Student: The target is a cupin domain-containing protein from an uncultured Mucilaginibacter species: MALNINNLPEINKNSDADSWLTCVKHLIPTDIEDFTLKLLRKYHGVTQMLVISKIDVPDESHEDVLESLLILKGSCRCTIGGKAVVLKEGDYIDIPLHVQHNVKVLTPYVVAILQHKAVA

The starting binder is a nanobody, numbered sequentially along its chain: QVQLVESGGGLVQAGGSLRLSCAASGRTLSNYWVGWFRQAPGKERDIVAAIHWSSGLKYYADSVKGRFTISRDNAKNTVYLQMNSLKPEDTAVYYCNAFKRSQIFNLGGLSWGQGTQVTVSS

Folding the sequences together gives this model.
């Protein structure tokens, strides 16, 4: 299935020729705060967000959403159910329902697309 | 059971400041975000700012960044919203709620109270 460019998020309308990842990267502020969360798109039970973090994300689990991460910049260690994986730019991971997970930031900051899909 | 009680609203002139308080009781919120939402007449309720209780991670809507500061006082089990440089557009009923990270852009959460009115005049 081909990507439909006309359905891309409307988060940056001043960059016409750039890839979707490049468009999202224009939302990265020059002054990086400890934690930044920006809503990119919300439709049909799906919430897509830009996350920028200098600090670790503590253990949590989700009962109501399937969570996915796509790393855009930097690296982090994601521990899911006691198993750790290092994620770098371009890496993607799904986090299962009801499983404890945390994120340790390994670079000065990490930038990721965070997606939550509601479970019915 | 959790109870979240908002206070600190009032009438203020543009450019002024107010500090809202959200006092929590009844249960441990260590794994929750506690945050402020606002609803102007004819508008949907929308998130303003939130803080993750145990970690101190903070979120701000773009419309309030640089003007509002969220904080917590663990000893008083209270979350504060310091609102500076207020504008007429900030006029709304402000609500406090506790919620999971997955609900930050949704209107879920543990409990909605009566809210506290903030009115900013020209």
């Amino acid at each position: 299935m081909a990507l439909n460019i006309n359905n891309l998020p409307e988060i940056n309308k001043n960059s016409d020729a750039d890839s979707w990842l490049t468009c999202v990267k224009h939302l990265i502020p020059t002054d990086i705060e400890d934690f930044t969360l920006k809503l990119l798109r919300k439709y049909h039970g799906v919430t897509q967000m830009l996350v920028i973090s200098k600090i670790d994300v503590p253990d949590e689990s989700h009962e109501d959403v399937l969570e996915s991460l796509l790393i855009l910049k930097g690296s982090c260690r994601c521990t899911i159910g006691g198993k750790a994986v290092v994620l770098k730019e371009g890496d993607y991971i799904d986090i299962p329902l009801h499983v404890q997970h945390n994120v340790k930031v390994l670079t000065p900051y990490v930038v990721a697309i965070l997606q939550h899909k509601a479970v019915a | 059971q959790v109870q979240l009680v908002e206070s600190g609203g009032g009438l203020v002139q543009a450019g002024g400041s107010l500090r809202l308080s959200c006092a929590a009781s009844g249960r441990t919120l260590s794994n929750y975000w506690v945050g402020w939402f606002r609803q102007a007449p004819g508008k949907e309720r929308d998130i303003v700012a939130a803080i993750h209780w145990s970690s101190g991670l903070k979120y701000y809507a773009d419309s309030v960044k640089g003007r509002f500061t969220i904080s917590r006082d663990n000893a008083k089990n209270t979350v504060y919203l310091q609102m500076n440089s207020l504008k007429p557009e900030d006029t709304a009923v402000y609500y406090c709620n506790a919620f999971k990270r997955s609900q930050i852009f949704n209107l879920g959460g543990l409990s909605w109270g009566q809210g506290t009115q903030v009115t900013v005049s020209s």

Tutor: All structures and binding outcomes here are computational estimates, and none has been measured.

Student: Does mutating the binder's Phe105 to Tyr raise, lower or preserve binding?

Tutor: It lowers predicted binding. Phe105, in CDR3, rests against the target's Leu37, Leu39, Thr47 and Met49 and makes a backbone hydrogen bond to its Lys42. The mutant cannot be placed reliably, so I can only infer that a hydroxyl suits this largely greasy patch poorly.

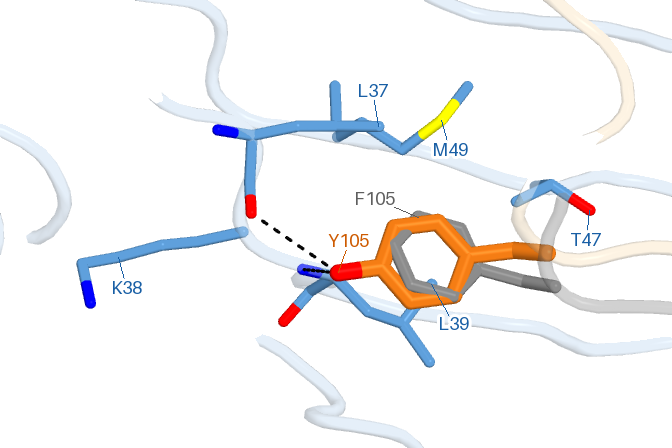
Phe105 to Tyr, with the old side chain gray, the new one orange, and target residues Leu37, Lys38, Leu39, Thr47 and Met49 blue. Each close-up shows one of several predicted models, with close polar atoms joined by dashes; the description keeps to bonds found in a majority of the models.

Student: If the binder carried Arg101 to Met, would binding get stronger?

Tutor: Yes, it is predicted to, and this becomes the working design. In CDR3, arginine forms salt bridges with target Glu60 and Glu67 and a hydrogen bond to His62. Methionine trades these for contact with target Leu37. Burying a nonpolar chain may pay better than pairing charges that must first shed water.

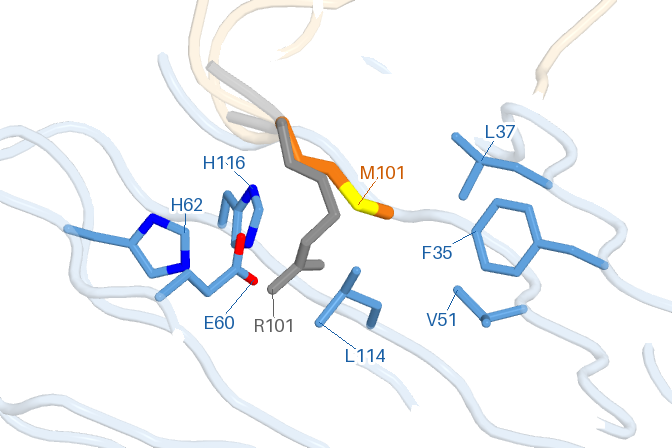
Arg101 to Met, with target residues including Phe35, Leu37, Glu60 and His62.

Student: Is Phe105 to Ala an upgrade over the working design?

Tutor: No, it's a large predicted downgrade, with no dependable pose. A methyl group presumably cannot cover the target's leucines and methionine as the ring does.

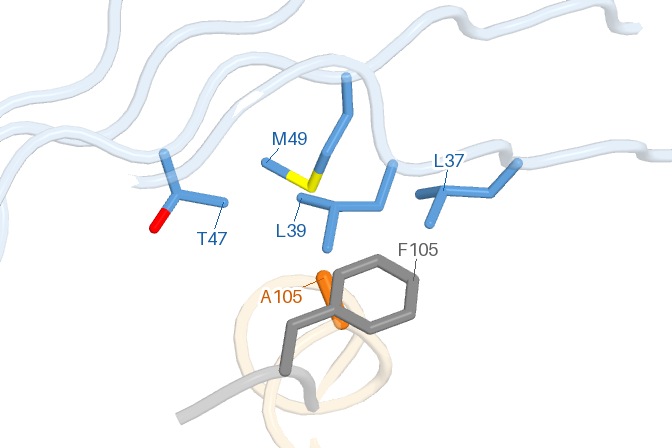
Phe105 to Ala, with target Leu37, Leu39, Thr47 and Met49.

Student: What does Gly109 to Lys do to the strength of the complex?

Tutor: It weakens the modelled complex. Neither residue at this CDR3 position keeps a lasting contact with the target, so the contacts don't explain the loss.

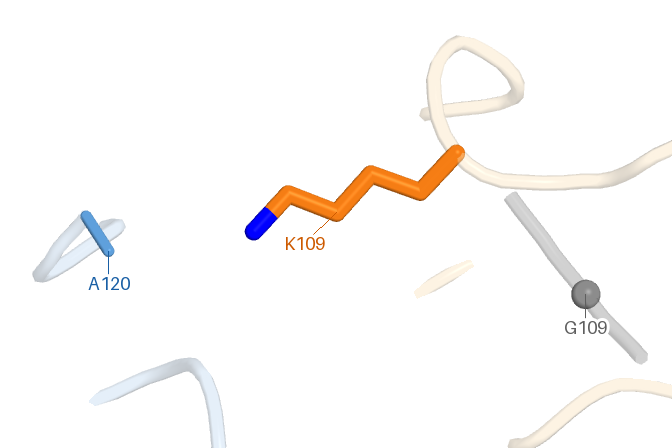
Gly109 to Lys, with the old binder overlaid on the new pose and target Ala120 shown.

Student: Does Met101 to Tyr raise binding, lower it or leave it alone?

Tutor: It sharply lowers predicted binding. Methionine lies against target Leu37, whereas tyrosine meets Glu60, His62, Leu114 and His116 instead. Like arginine, it engages the polar Glu60 and His62 and misses Leu37, which suggests that where this side chain settles matters more than how much it touches.

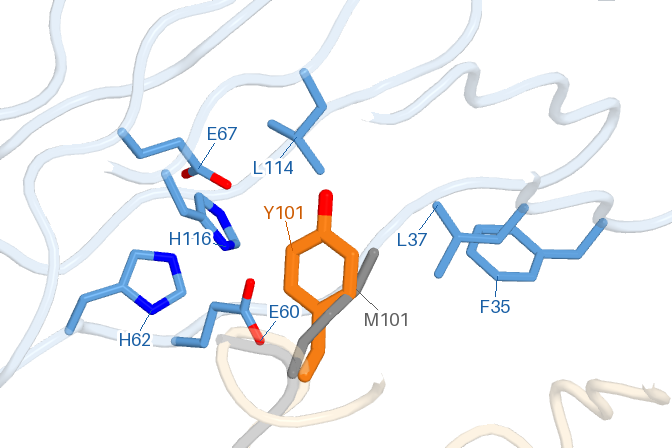
Met101 to Tyr, with target residues including Leu37, Glu60, His62, Leu114 and His116.

Student: Would Phe105 to Pro make binding stronger?

Tutor: No, it is expected to be far weaker, and no trustworthy pose emerges. Proline removes the aromatic ring and the backbone NH, so it may disturb both the hydrophobic contacts and the backbone bond to target Lys42.

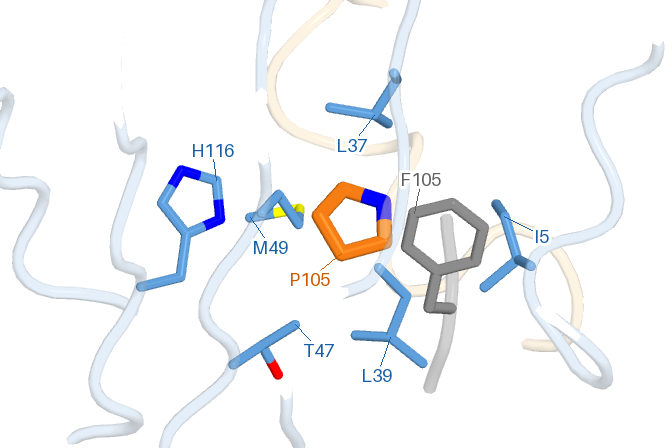
Phe105 to Pro, with target residues including Leu37, Leu39, Thr47 and Met49.

Student: Is Leu57 to Ser an upgrade?

Tutor: No, it's a steep computed downgrade. This CDR2 leucine nestles against target Phe35 and Ile55, while serine only grazes Ile55. The binder's Lys100 gains a hydrogen bond to the backbone of target Ser61, and its Met101 reaches target Phe35, but these apparently cannot replace the lost hydrophobic cover.

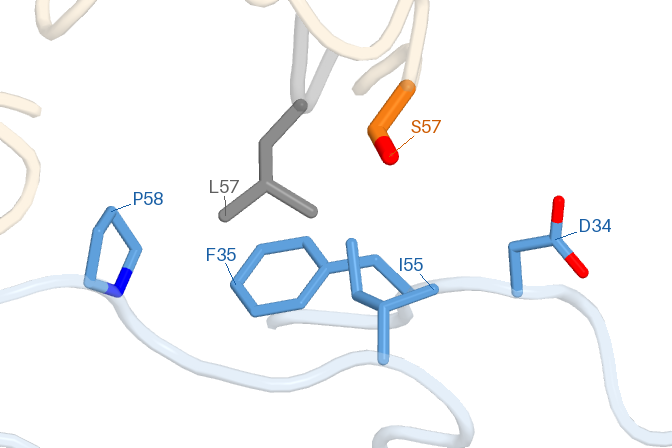
Leu57 to Ser, with target Asp34, Phe35, Ile55 and Pro58.

Student: What does Gly56 to Arg do to the complex?

Tutor: It greatly strengthens it in the prediction, and joins Met101 in the working design. Glycine here in CDR2 has no stable partner, but arginine lies along target Ile55. The binder's Leu57 also picks up target Pro58, while its Phe105 leaves target Thr47. Arginine's long aliphatic stem probably extends the nonpolar contact beside Leu57.

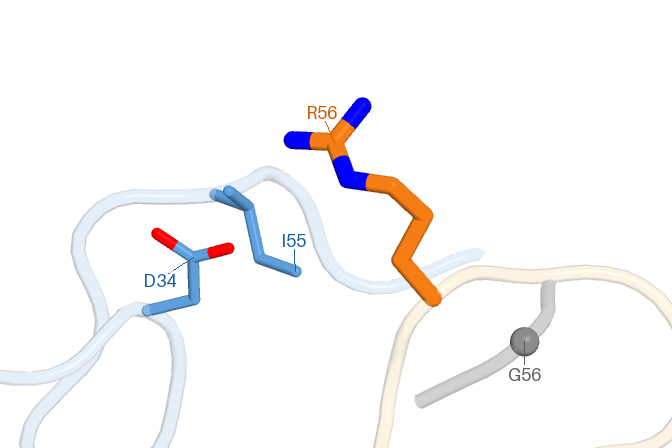
Gly56 to Arg, with target Asp34 and Ile55.

Student: Does Ser102 to Pro raise, lower or preserve binding?

Tutor: It lowers computed binding. This CDR3 serine hydrogen-bonds to target Asp64 and touches Val65. Proline keeps Val65 and adds target His62 and His116, but has no hydroxyl to offer Asp64, which may be the cost.

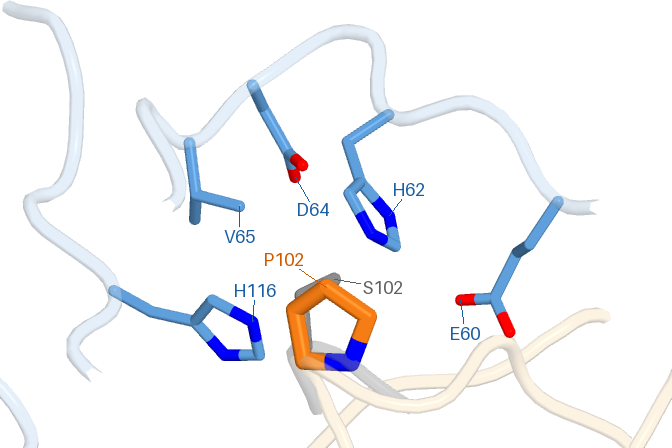
Ser102 to Pro, with target Glu60, His62, Asp64, Val65 and His116.

Student: If the binder carried Lys58 to Met, would it hold more tightly?

Tutor: No, predicted binding stays about the same, so lysine remains. Either side chain at this CDR2 position merely brushes target Phe35, which likely leaves little to gain or lose.

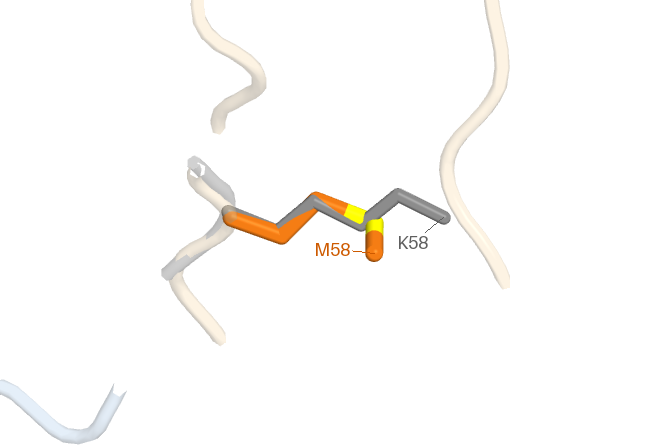
Lys58 to Met, with no target residue near enough to draw.

Student: Is Asn106 to Asp an upgrade over the working design?

Tutor: No, it's a sideways move in the prediction, and isn't kept. In CDR3, asparagine's glancing contact with target Lys42 becomes a salt bridge. The attraction may only just repay the cost of pulling both charges from water.

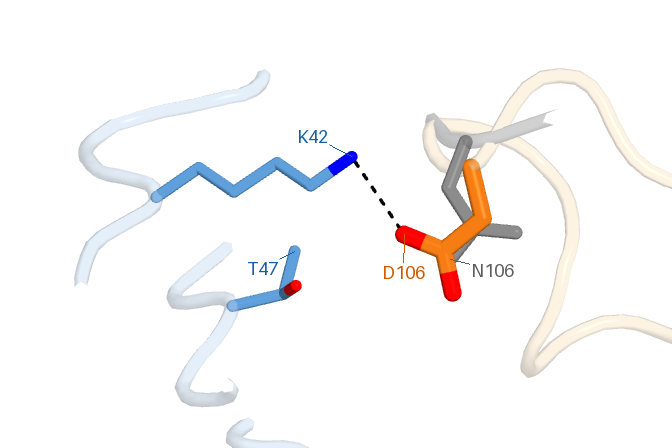
Asn106 to Asp, with target Lys42 and Thr47.

Student: What does Gly108 to Ser do to the strength of the complex?

Tutor: Nothing notable is predicted, so glycine stays. Neither residue at this CDR3 position consistently reaches the target. Nearby, the binder's Phe105 regains target Thr47 and its Asn106 hydrogen-bonds to that same threonine, without evident benefit.

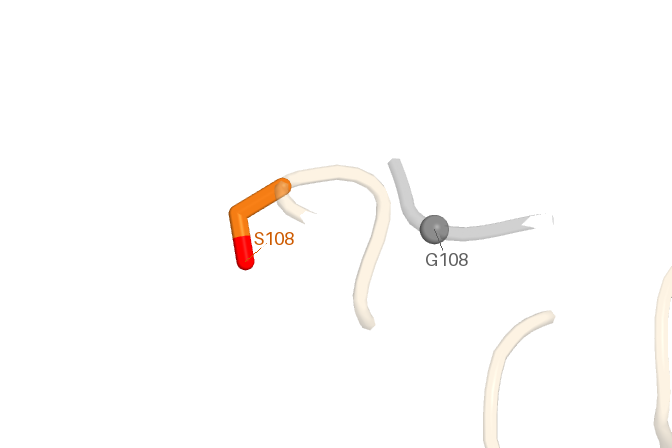
Gly108 to Ser, with the old binder overlaid on the new pose and no target residue near enough to draw.

Student: Does Ile104 to Phe move binding up, down or neither?

Tutor: Predicted binding goes up, and the working design takes this mutation. Both side chains contact target Leu37 from CDR3, and the broader ring may cover it better. Shifts elsewhere could also contribute: the binder's Leu57 moves from target Pro58 to Val57, and its Asn106 gains a hydrogen bond to target Thr47.

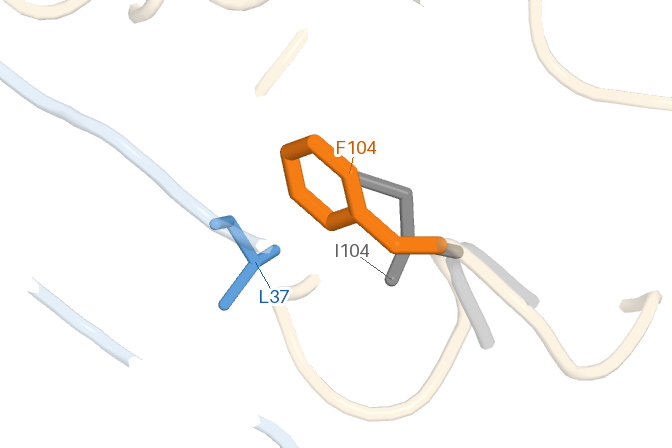
Ile104 to Phe, with target Leu37.

Student: Would binding get stronger with Trp33 to Met?

Tutor: No, it is predicted to weaken greatly. The CDR1 tryptophan leans on target Phe35, while methionine finds no steady partner. The binder's Leu57, Lys100 and Met101 also lose their packing against target Val57, Glu60 and Leu37, respectively, though its Ser102 gains target His62. The large ring may therefore brace neighboring loops too.

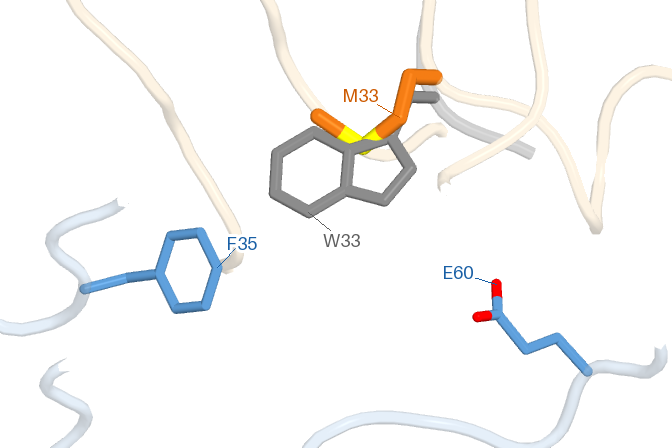
Trp33 to Met, with target Phe35 and Glu60.

Student: Is Ser102 to Ile an upgrade?

Tutor: No, it's a predicted downgrade. Isoleucine touches target His116 but gives up Val65 and the hydrogen bond to Asp64. New contacts from the binder's Met101 to target His116 and its Phe105 to target Lys38 apparently don't compensate. A branched, greasy chain seems a poor match here.

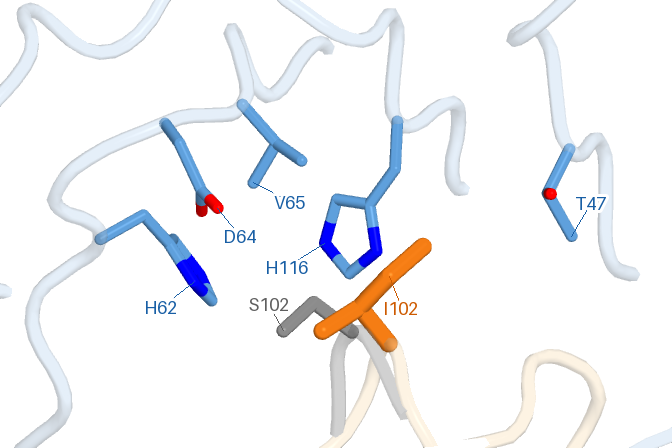
Ser102 to Ile, with target Thr47, His62, Asp64, Val65 and His116.

Student: How does Phe105 to Val affect the strength of the complex?

Tutor: It weakens the modelled complex severely. Valine keeps the backbone bond to target Lys42 and touches Thr47, but loses Leu37, Leu39 and Met49. Being hydrophobic seems insufficient without the ring's reach.

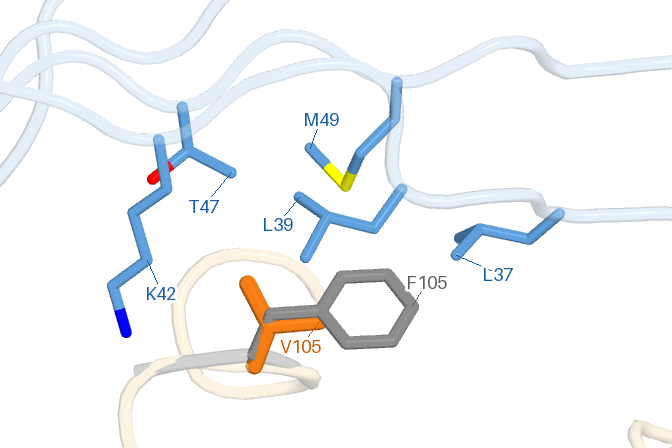
Phe105 to Val, with target Leu37, Leu39, Lys42, Thr47 and Met49.

Student: Does Phe105 to Asp raise, lower or preserve binding?

Tutor: It lowers predicted binding by a wide margin. Aspartate keeps the backbone bond and sits against target Lys42 and Thr47, adding a salt bridge to the first and a hydrogen bond to the second. But it abandons target Leu37, Leu39 and Met49. The binder's Lys100 and Met101 also let go of target Glu60, and its Asn106 of target Thr47. Polar bonds apparently cannot substitute for covering that hydrophobic patch.

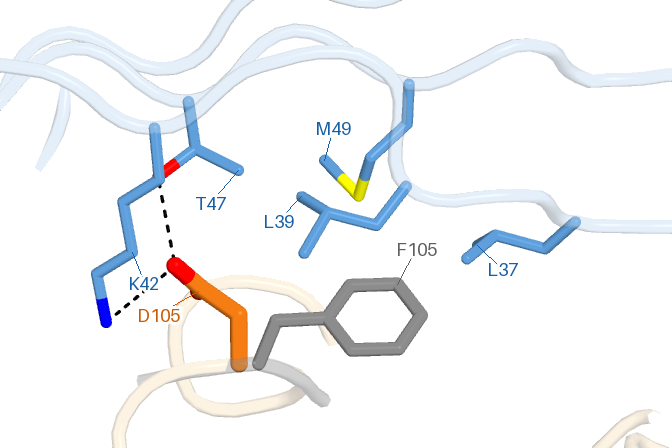
Phe105 to Asp, with target Leu37, Leu39, Lys42, Thr47 and Met49.

Student: If the working design, now with Phe104, carried Ser102 to Pro, would binding get stronger?

Tutor: No, computed binding stays about the same, and serine remains. Proline again swaps the bond to target Asp64 for contacts with His62 and His116, keeping Val65. The contacts don't explain why this exchange costs something in the earlier design but not here, though the hydrogen bond appears not to be essential.

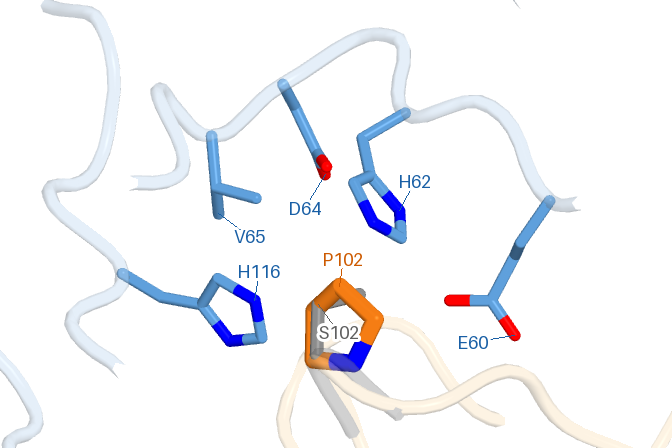
Ser102 to Pro, with target Glu60, His62, Asp64, Val65 and His116.

Student: Which design comes out best overall?

Tutor: The one combining Gly56 to Arg, Arg101 to Met and Ile104 to Phe. It is predicted to bind far better than the start, with a confidently modelled interface. Its sequence is: QVQLVESGGGLVQAGGSLRLSCAASGRTLSNYWVGWFRQAPGKERDIVAAIHWSSRLKYYADSVKGRFTISRDNAKNTVYLQMNSLKPEDTAVYYCNAFKMSQFFNLGGLSWGQGTQVTVSS

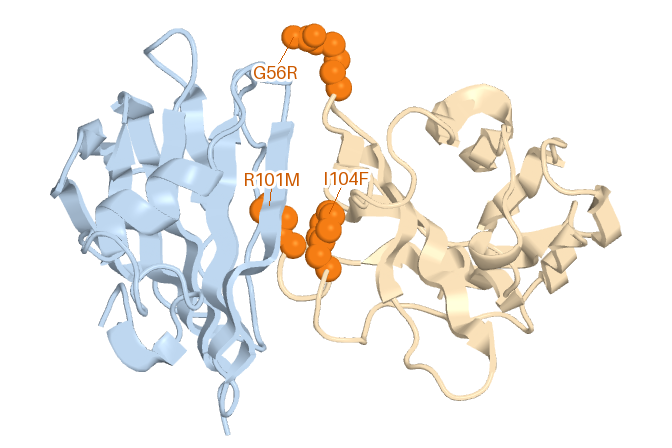
The whole final complex, with the target pale blue, the binder pale orange, and side chains that differ from the start as orange spheres.

Student: So what does this target want from a binder?

Tutor: The predictions favor hydrophobic cover over the target's strand residues Phe35, Leu37, Leu39 and Met49, and its loop residue Ile55. On the binder, that means aromatic rings at Trp33, Phe104 and Phe105, an aliphatic Leu57 and a flexible, nonpolar Met101. They also favor the long Arg56, which in the final model both touches target Ile55 and forms a salt bridge with target Asp34. At binder position 102, neither alternative improves on the small, polar serine.

They argue against shrinking the binder's Trp33 or Leu57, placing arginine or tyrosine at 101 or lysine at 109, and replacing Phe105, even with tyrosine. An extra salt bridge is no guarantee of better predicted binding, least of all when it costs hydrophobic contact.